# Nanobody design review: Lmo1110

The target is the Lmo1110 protein from the Terrabacteria group.

Target sequence: MSGLTAELYELGFNCGIELEIYIQDTGIYTSLIIEGFRKGVDEPYQYDFYKQTFYPHYPNKVTVYGEHLRPSQLIERVERYFINRKKYMSERRNNT

Starting nanobody, numbered sequentially along the chain: EVQLVESGGGLVQAGGSLRLSCVASGIDLRFKDMAWYRQPPGNERDWVATIFFDNANYADSVKGRFTVSRDNAKNTLYLQMNSLEPEDTATYYCWDTKREIWGQGTLVTVSS

Here is the predicted structure of the unmutated complex.
Amino acid sequence: MSGLTAELYELGFNCGIELEIYIQDTGIYTSLIIEGFRKGVDEPYQYDFYKQTFYPHYPNKVTVYGEHLRPSQLIERVERYFINRKKYMSERRNNT
Amino acid sequence: EVQLVESGGGLVQAGGSLRLSCVASGIDLRFKDMAWYRQPPGNERDWVATIFFDNANYADSVKGRFTVSRDNAKNTLYLQMNSLEPEDTATYYCWDTKREIWGQGTLVTVSS
Repeated sequence: MSGLTAELYELGFNCGIELEIYIQDTGIYTSLIIEGFRKGVDEPYQYDFYKQTFYPHYPNKVTVYGEHLRPSQLIERVERYFINRKKYMSERRNNT
Repeated sequence: EVQLVESGGGLVQAGGSLRLSCVASGIDLRFKDMAWYRQPPGNERDWVATIFFDNANYADSVKGRFTVSRDNAKNTLYLQMNSLEPEDTATYYCWDTKREIWGQGTLVTVSS
């Protein structure tokens, strides 16, 4: 298990393909996706981080949170996503 | 560098079947969010089907007649179309949802 895979696991992601696909289901119809890609076998991986919404009977939608991120940038961006989501969920409860 | 190429379209009589293919290059289709759309003559593109991970989802107009699948070994997305009707006449496009990339399309004509 790579260091990146271990860090993403601690952030709640499951590994689909090591260094290339990580997923976390965040709701009934929403998932967070991390995709790794490289230009060639000797090139470093870069990562895209996005949300996918997949309601039945409708086309899927994608919201991109980051593209072409190096591993450290990816981890920082994912951590910021969860900090912001936690603030949003707390504000919803406080306004009820 | 990512390319999607559709094929398998043609002329078919109503009630017939066709299988469309979409060959991908520059991207591995495993686990990717891929879709089929169609554009009837003189109309807007309509969503047909989506596949991602182990899930498939269909427009109501094609549910039960069309099946989306993928062959990871060939890096190819398929659309099996059965019980075709004249209103299924359209140019069919393969679509990568995250990258927002279209293929060039393949024409399906269903005659009565």

Every structure and effect described here is predicted, and none rests on a binding measurement.

## Step 1: F31Y

The model suggests that F31Y leaves affinity for the target about where it was. In the binder's CDR1, Phe31 lies against target Ile17 and Ile21, and tyrosine covers the same hydrophobic pair. Binder Thr97 and Lys98 also reach target Val62, to no clear benefit. The starting design remains the incumbent, the best design so far.

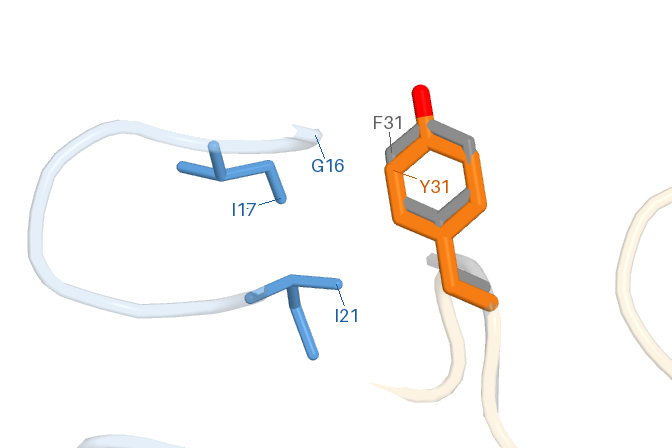
F31Y beside target Gly16, Ile17 and Ile21, with the old side chain gray, the new one orange and target residues blue. Dashes in these pictures mark polar contacts in a single prediction; some don't hold up in repeat predictions, and the text doesn't count them.

## Step 2: F52Q

Consider F52Q. Relative to the incumbent, predicted affinity is sharply lowered. Phe52 in CDR2 rests on target Gln52 and Phe54, whereas the glutamine variant has no reliable pose. A flexible, polar amide is probably a poor substitute for the ring's broad nonpolar face. The change is dropped.

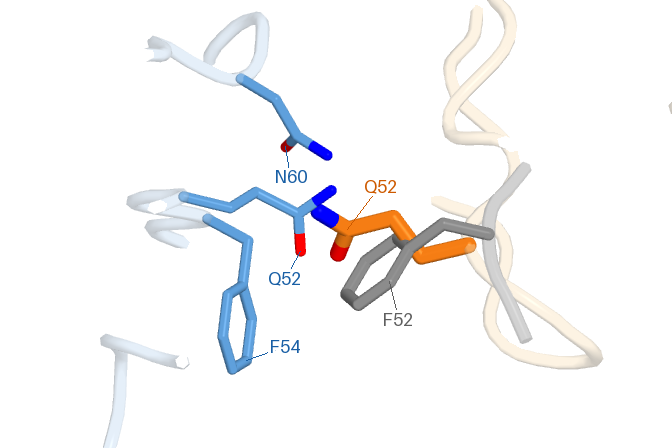
F52Q laid onto the earlier pose, near target Gln52, Phe54 and Asn60.

## Step 3: K98M

Owing to K98M, the modelled complex weakens greatly. Lys98 in CDR3 lies along target Asp48 and Tyr50 and forms salt bridges to Asp48 and Glu67. Methionine offers a similar length without the charge, and the variant cannot be placed with confidence. This acidic site seems to need a cation, and lysine stays.

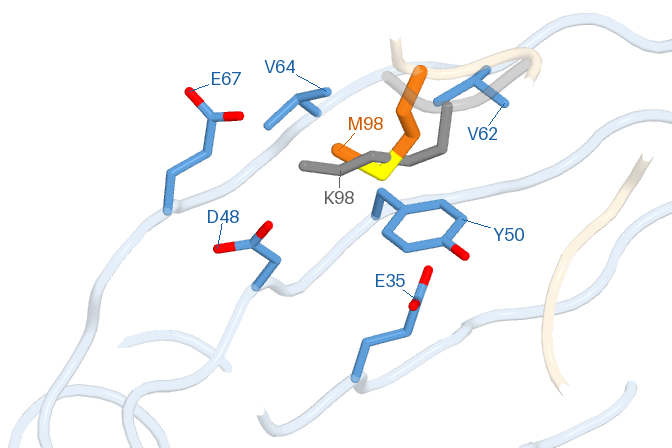
K98M laid onto the earlier pose, near target Asp48, Tyr50 and Glu67.

## Step 4: F52L, Y58P and K98R

Together, F52L, Y58P and K98R probably leave the binder binding less tightly, by the model's estimate. In CDR2, Leu52 still touches target Gln52 and Phe54, and Pro58 only grazes target His57, as the tyrosine did. Arg98 keeps both salt bridges and the Tyr50 contact but no longer packs against Asp48. With so much preserved, the contacts do not identify a cause. None of the three is kept.

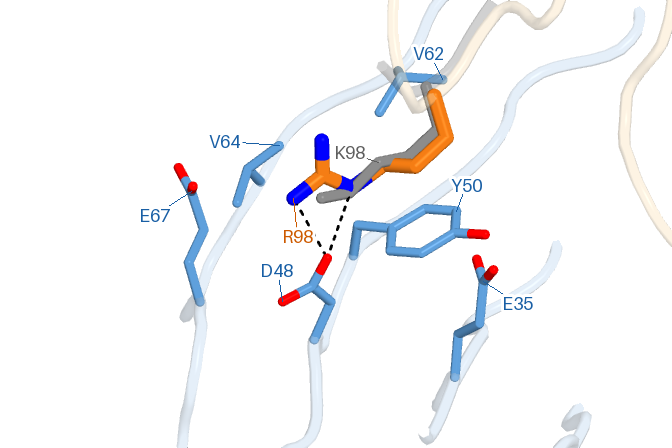
K98R among target Asp48, Tyr50 and Glu67.

## Step 5: N55R

Modelling suggests that, upon N55R, the binder gains affinity for the target. Asn55 in CDR2 has no lasting target contact, while the longer arginine forms a salt bridge with target Asp25 and a hydrogen bond with Ser31. These apparently outweigh two losses: binder Asp33's packing against target Asn60, and binder Asn57's hydrogen bond to the target His57 backbone. This variant becomes the incumbent.

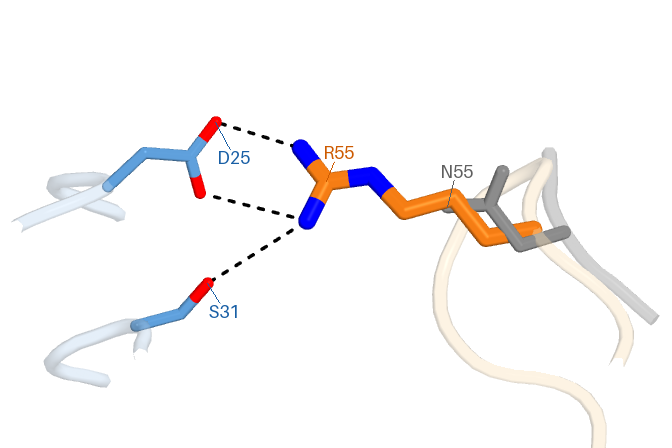
N55R beside target Asp25 and Ser31.

## Step 6: R30P, N57D and Y58G

R30P, N57D and Y58G leave the binder's predicted hold on the target much looser than the incumbent's. Before the changes, Arg30 in CDR1 touches target Ile17, and Asn57 in CDR2 lies against target Phe54 while hydrogen bonding to the backbone of target Tyr55 and Tyr58. The binder's own Tyr58 is peripheral.

No dependable pose emerges. Aspartate lacks asparagine's side-chain donor, and proline and glycine alter backbone flexibility, so any of the three could be responsible. All are discarded.

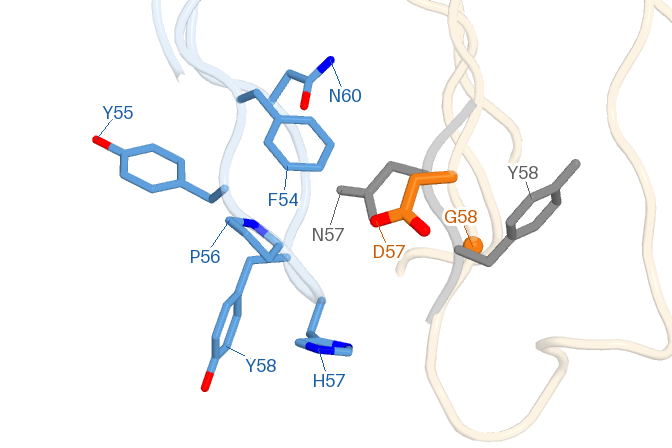
N57D and Y58G laid onto the earlier pose, near target Phe54, Tyr55, His57 and Tyr58.

## Step 7: K32N

The model suggests that K32N leaves affinity far lower than before. Lys32 in CDR1 lies against target Ile21 and Glu35, while asparagine makes no steady contact, probably because it is too short. Elsewhere, binder Arg30 loses target Ile17 and Lys98 loses its salt bridge to target Glu67. The incumbent keeps its lysine.

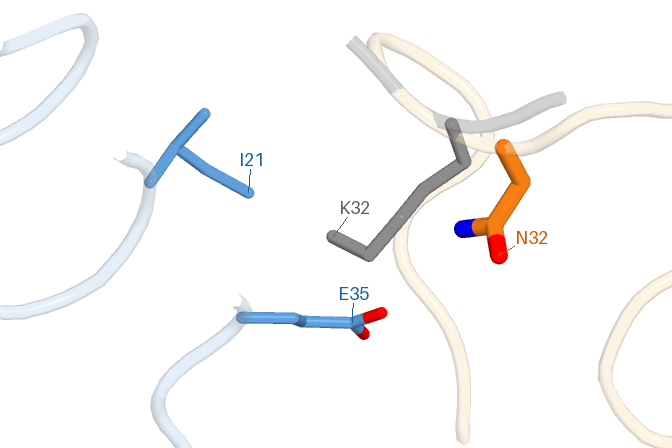
K32N beside target Ile21 and Glu35.

## Step 8: T97W

Consider T97W. Against the incumbent, computed affinity is greatly lowered. Thr97 in CDR3 touches target Val62, and tryptophan reaches Tyr50 as well. However, neighboring Lys98 now lies against target Glu35 and loses its salt bridge to Glu67. The bulky ring may buy extra packing at the expense of a more valuable charge pair. Threonine stays.

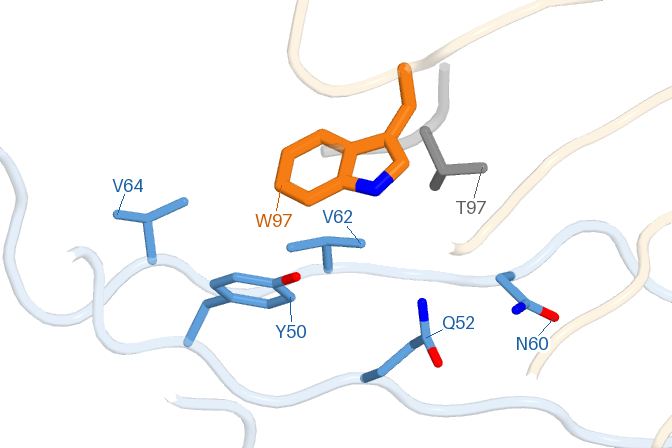
T97W near target Tyr50, Val62 and Val64.

## Step 9: D33H, F52Y and N57R

Owing to D33H, F52Y and N57R, the predicted complex weakens severely. Asp33 in CDR1 hydrogen bonds to target Gln52 and Asn60, binder Phe52 now covers target Ser31, Ile33 and Gln52, and Asn57 binds the target's loop backbone. The variant has no trustworthy pose. Larger side chains may fit these sites poorly, but their effects cannot be separated. The incumbent stands.

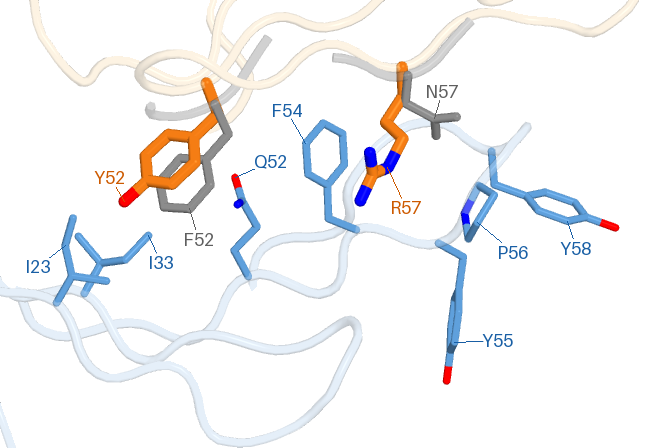
F52Y and N57R near target Ile33, Gln52, Phe54, Tyr55 and Tyr58.

## Step 10: R55F

R55F probably leaves the binder gripping the modelled target less tightly. Phenylalanine packs against target Phe54 but gives up arginine's salt bridge to Asp25 and hydrogen bond to Ser31. Other contacts shuffle, including a regained salt bridge from binder Lys32 to target Glu35. As in step 5, the polar partners appear to be what makes this CDR2 position useful, and Arg55 is retained.

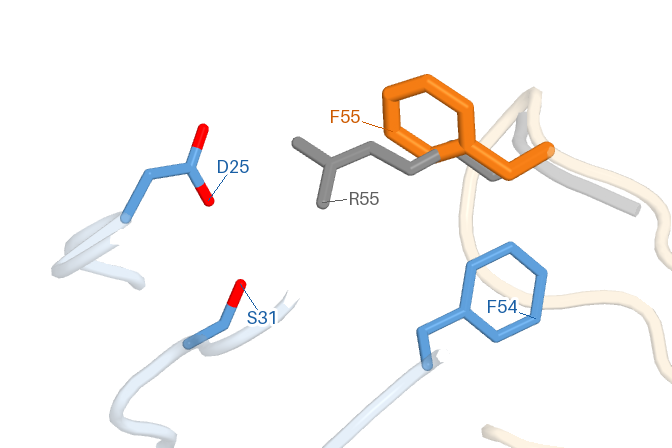
R55F near target Asp25, Ser31 and Phe54.

## Step 11: F53Y, T97S and K98R

Modelling suggests that, upon F53Y, T97S and K98R, the binder loses affinity. Tyr53 in CDR2 fails to keep phenylalanine's contact with target Ile23. In CDR3, Ser97 only brushes target Val62, and Arg98 loses that valine while keeping both salt bridges. Binder Asp33 also loses its hydrogen bond to target Gln52. These small losses may add up, though no single change can be blamed. The set is not carried forward.

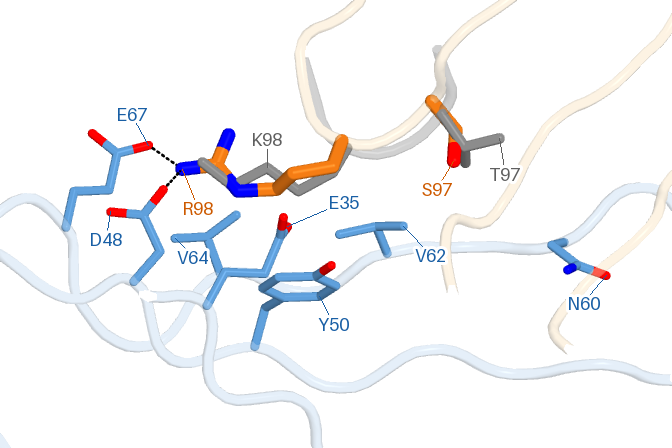
K98R and T97S near target Asp48, Tyr50, Val62 and Glu67.

## Step 12: K98G

K98G leaves the computed hold on the target far looser than the incumbent's. Glycine removes both the chain that lies along target Asp48, Tyr50 and Val62 and the charge that pairs with Asp48 and Glu67. No credible pose remains. Since methionine also fares badly here, the missing charge is the likeliest common cause. Lys98 stays.

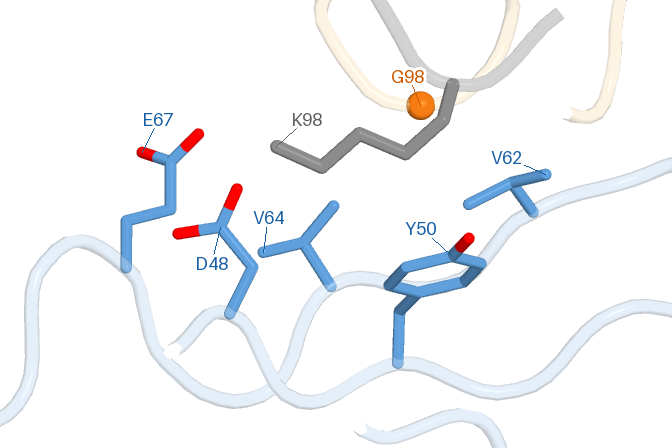
K98G near target Asp48, Tyr50, Val62 and Glu67.

## Step 13: F31Y

The model suggests that F31Y, now made alongside Arg55, leaves affinity higher than before. Both rings contact target Gly16, Ile17 and Ile21. The differences lie elsewhere: binder Phe53 gains target Ile21, and Asp33 packs against target Asn60 again. The hydroxyl has no evident partner, so the gain may reflect subtly better seating. The same change is neutral in step 1, which suggests that its value depends on the background. Tyr31 joins the incumbent.

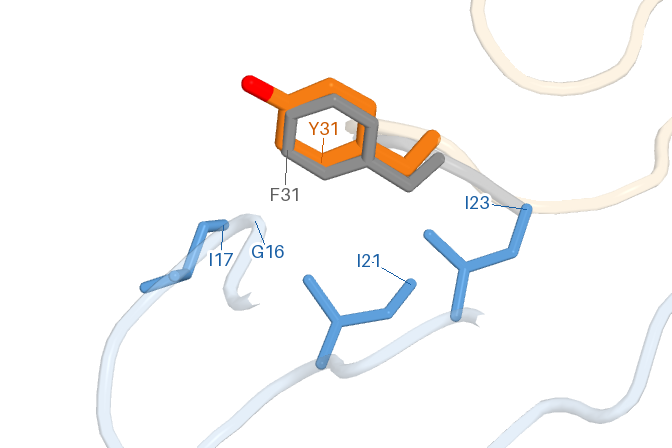
F31Y beside target Gly16, Ile17, Ile21 and Ile23.

## Step 14: R30Y, K98I and R99D

Consider R30Y, K98I and R99D. Relative to the incumbent, expected affinity is steeply lowered, and the pose is unresolved. Arg30's contact with target Ile17 is replaced by an unknown, Ile98 cannot pair with target Asp48 and Glu67, and Asp99 puts an acid where CDR3's Arg99 forms a salt bridge with target Glu35. Charge mismatch is plausible, although losing Lys98 could suffice. All three are dropped.

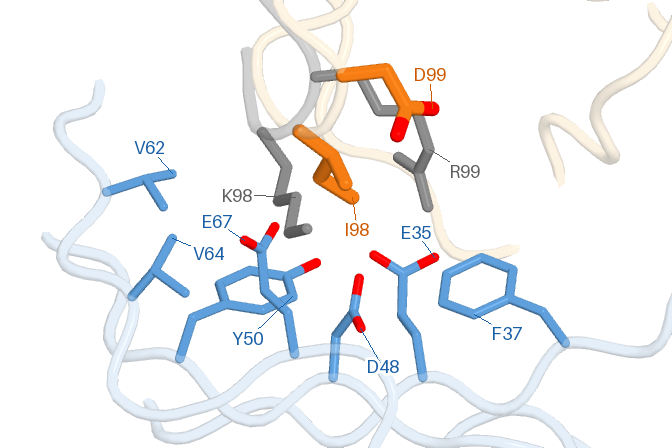
K98I and R99D laid onto the earlier pose, near target Glu35, Asp48 and Glu67.

## Step 15: D28T, T50S and F53K

Owing to D28T, T50S and F53K, the modelled complex strengthens. In CDR1, Thr28 removes a negative charge close to target Glu20 and just grazes Ile17. In CDR2, Ser50 retreats from target Asn60 to a marginal contact. Lys53 gives up phenylalanine's contact with target Ile21, keeps Ile23 and adds a salt bridge to Asp25.

Binder Arg55 yields Asp25 and instead hydrogen bonds to the backbone of target Ile28, while binder Tyr31 extends to Ile23 and Lys32 regains Ile21. Better charge matching is a reasonable explanation, but this step cannot divide the credit. All three changes enter the incumbent.

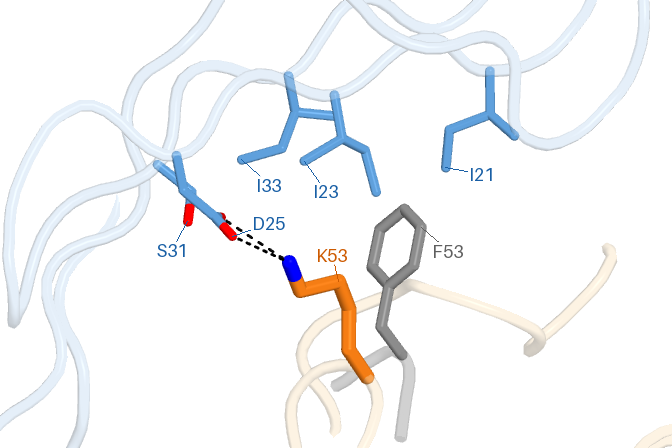
F53K near target Ile21, Ile23 and Asp25.

## Step 16: S50Y, R55W and T97S

In the model, S50Y, R55W and T97S probably leave the binder binding much less tightly. Tyrosine adds bulk where Ser50 sits beside target Asn60, tryptophan replaces the arginine that engages the target's Ile28 backbone and Phe54, and serine trims the side chain touching target Val62. Crowding in CDR2 is possible, but without a reliable pose this is conjecture. The incumbent is unchanged.

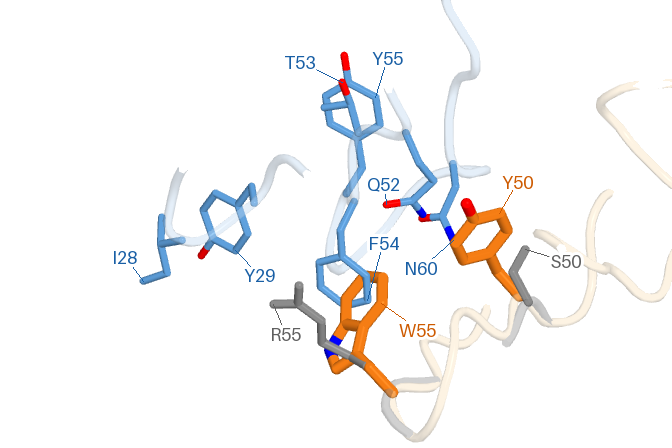
R55W and S50Y laid onto the earlier pose, near target Ile28, Phe54 and Asn60.

## Step 17: F52G

Modelling suggests that, upon F52G, the binder loses much of its affinity. The ring's contacts with target Ser31, Ile33 and Gln52 vanish, leaving a faint touch on Phe54, and the pose shifts. Binder Asn57 loses hydrogen bonds to target Asn60 and the Tyr58 backbone, and framework Asp60 loses its bond to target His57. Phe52 appears to position the surrounding interface, and it is kept.

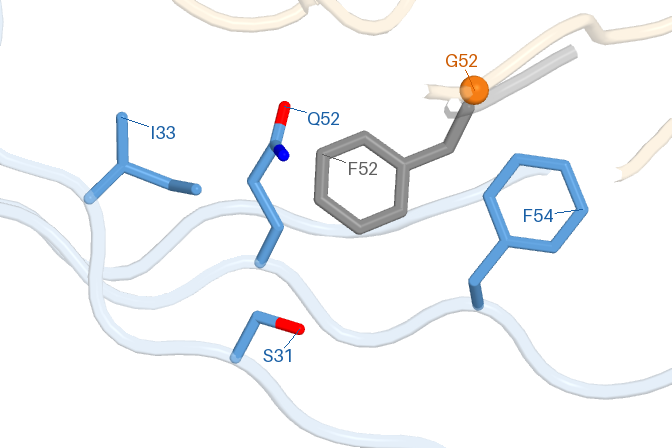
F52G near target Ser31, Ile33, Gln52 and Phe54.

## Step 18: S50T

S50T leaves the predicted hold on the target looser than the incumbent's. Restoring threonine's methyl group restores packing against target Asn60, so the contacts alone do not explain the loss. Perhaps this polar spot prefers the extra room. The reversal does isolate one change from step 15, showing that serine is favored in this background, and Ser50 stays.

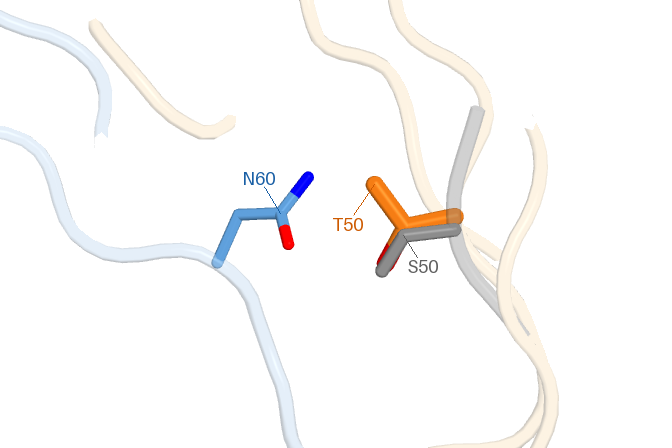
S50T beside target Asn60.

## Step 19: Y58N, K98G and R99L

The model suggests that Y58N, K98G and R99L leave affinity far lower than before, with no convincing pose. Binder Tyr58 only skims target Pro56 and His57, but the CDR3 changes remove the charges that pair with target Asp48, Glu67 and Glu35. K98G is very damaging alone in step 12, so little can be inferred about the other two. None is adopted.

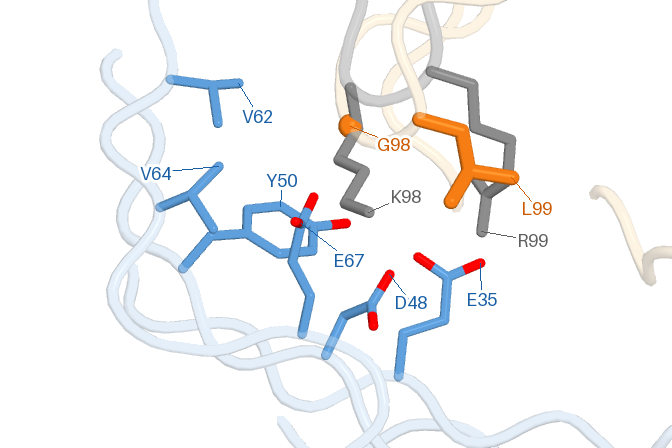
K98G and R99L near target Glu35, Asp48, Tyr50 and Glu67.

## The final design

The best design overall is the incumbent from step 15, carrying D28T, F31Y, T50S, F53K and N55R. It is predicted to bind far better than the start, with a confidently modelled interface.

Final sequence: EVQLVESGGGLVQAGGSLRLSCVASGITLRYKDMAWYRQPPGNERDWVASIFKDRANYADSVKGRFTVSRDNAKNTLYLQMNSLEPEDTATYYCWDTKREIWGQGTLVTVSS

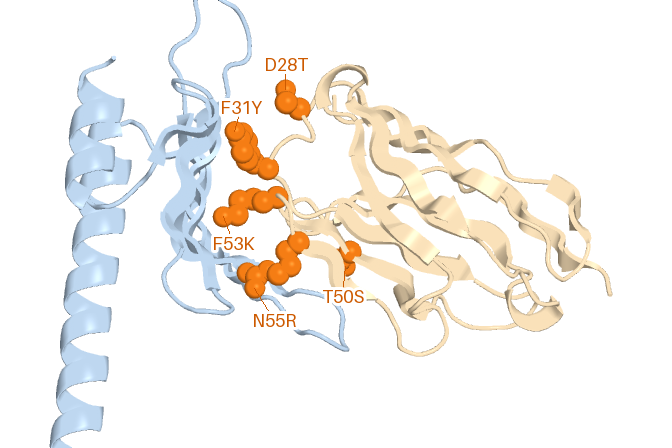
The whole final complex, with the target pale blue, the binder pale orange and side chains that differ from the start as orange spheres.

## What this target wants

The predictions favor long, positive side chains facing the acids on the target's strands. Binder Lys98 pairs with Asp48 and Glu67, Arg99 with Glu35, and Lys53 with Asp25, while Lys32 spans Ile21 and Glu35. Arg55 can serve either Asp25 or the Ile28 backbone. Arginine at binder position 98 keeps the salt bridges but appears only in combinations that fare worse.

They also favor aromatic rings at binder positions 31 and 52: tyrosine over target Ile17, Ile21 and Ile23, and phenylalanine over Ser31, Ile33 and Gln52. Binder Asp33 and Asn57 supply hydrogen bonds to target Gln52, Asn60 and the nearby loop backbone, though neither is tested alone. Framework Trp47 and Asp60, never varied, meet the target's loop around His57. Small side chains suit binder positions 50 and 97, serine and threonine respectively.

The predictions argue against neutralizing binder position 98, shortening Lys32, replacing Phe52 with glutamine or glycine, and putting bulk at 97. Less certainly, they disfavor an acid facing target Glu20. Added packing is not favored for its own sake, especially when it costs a salt bridge.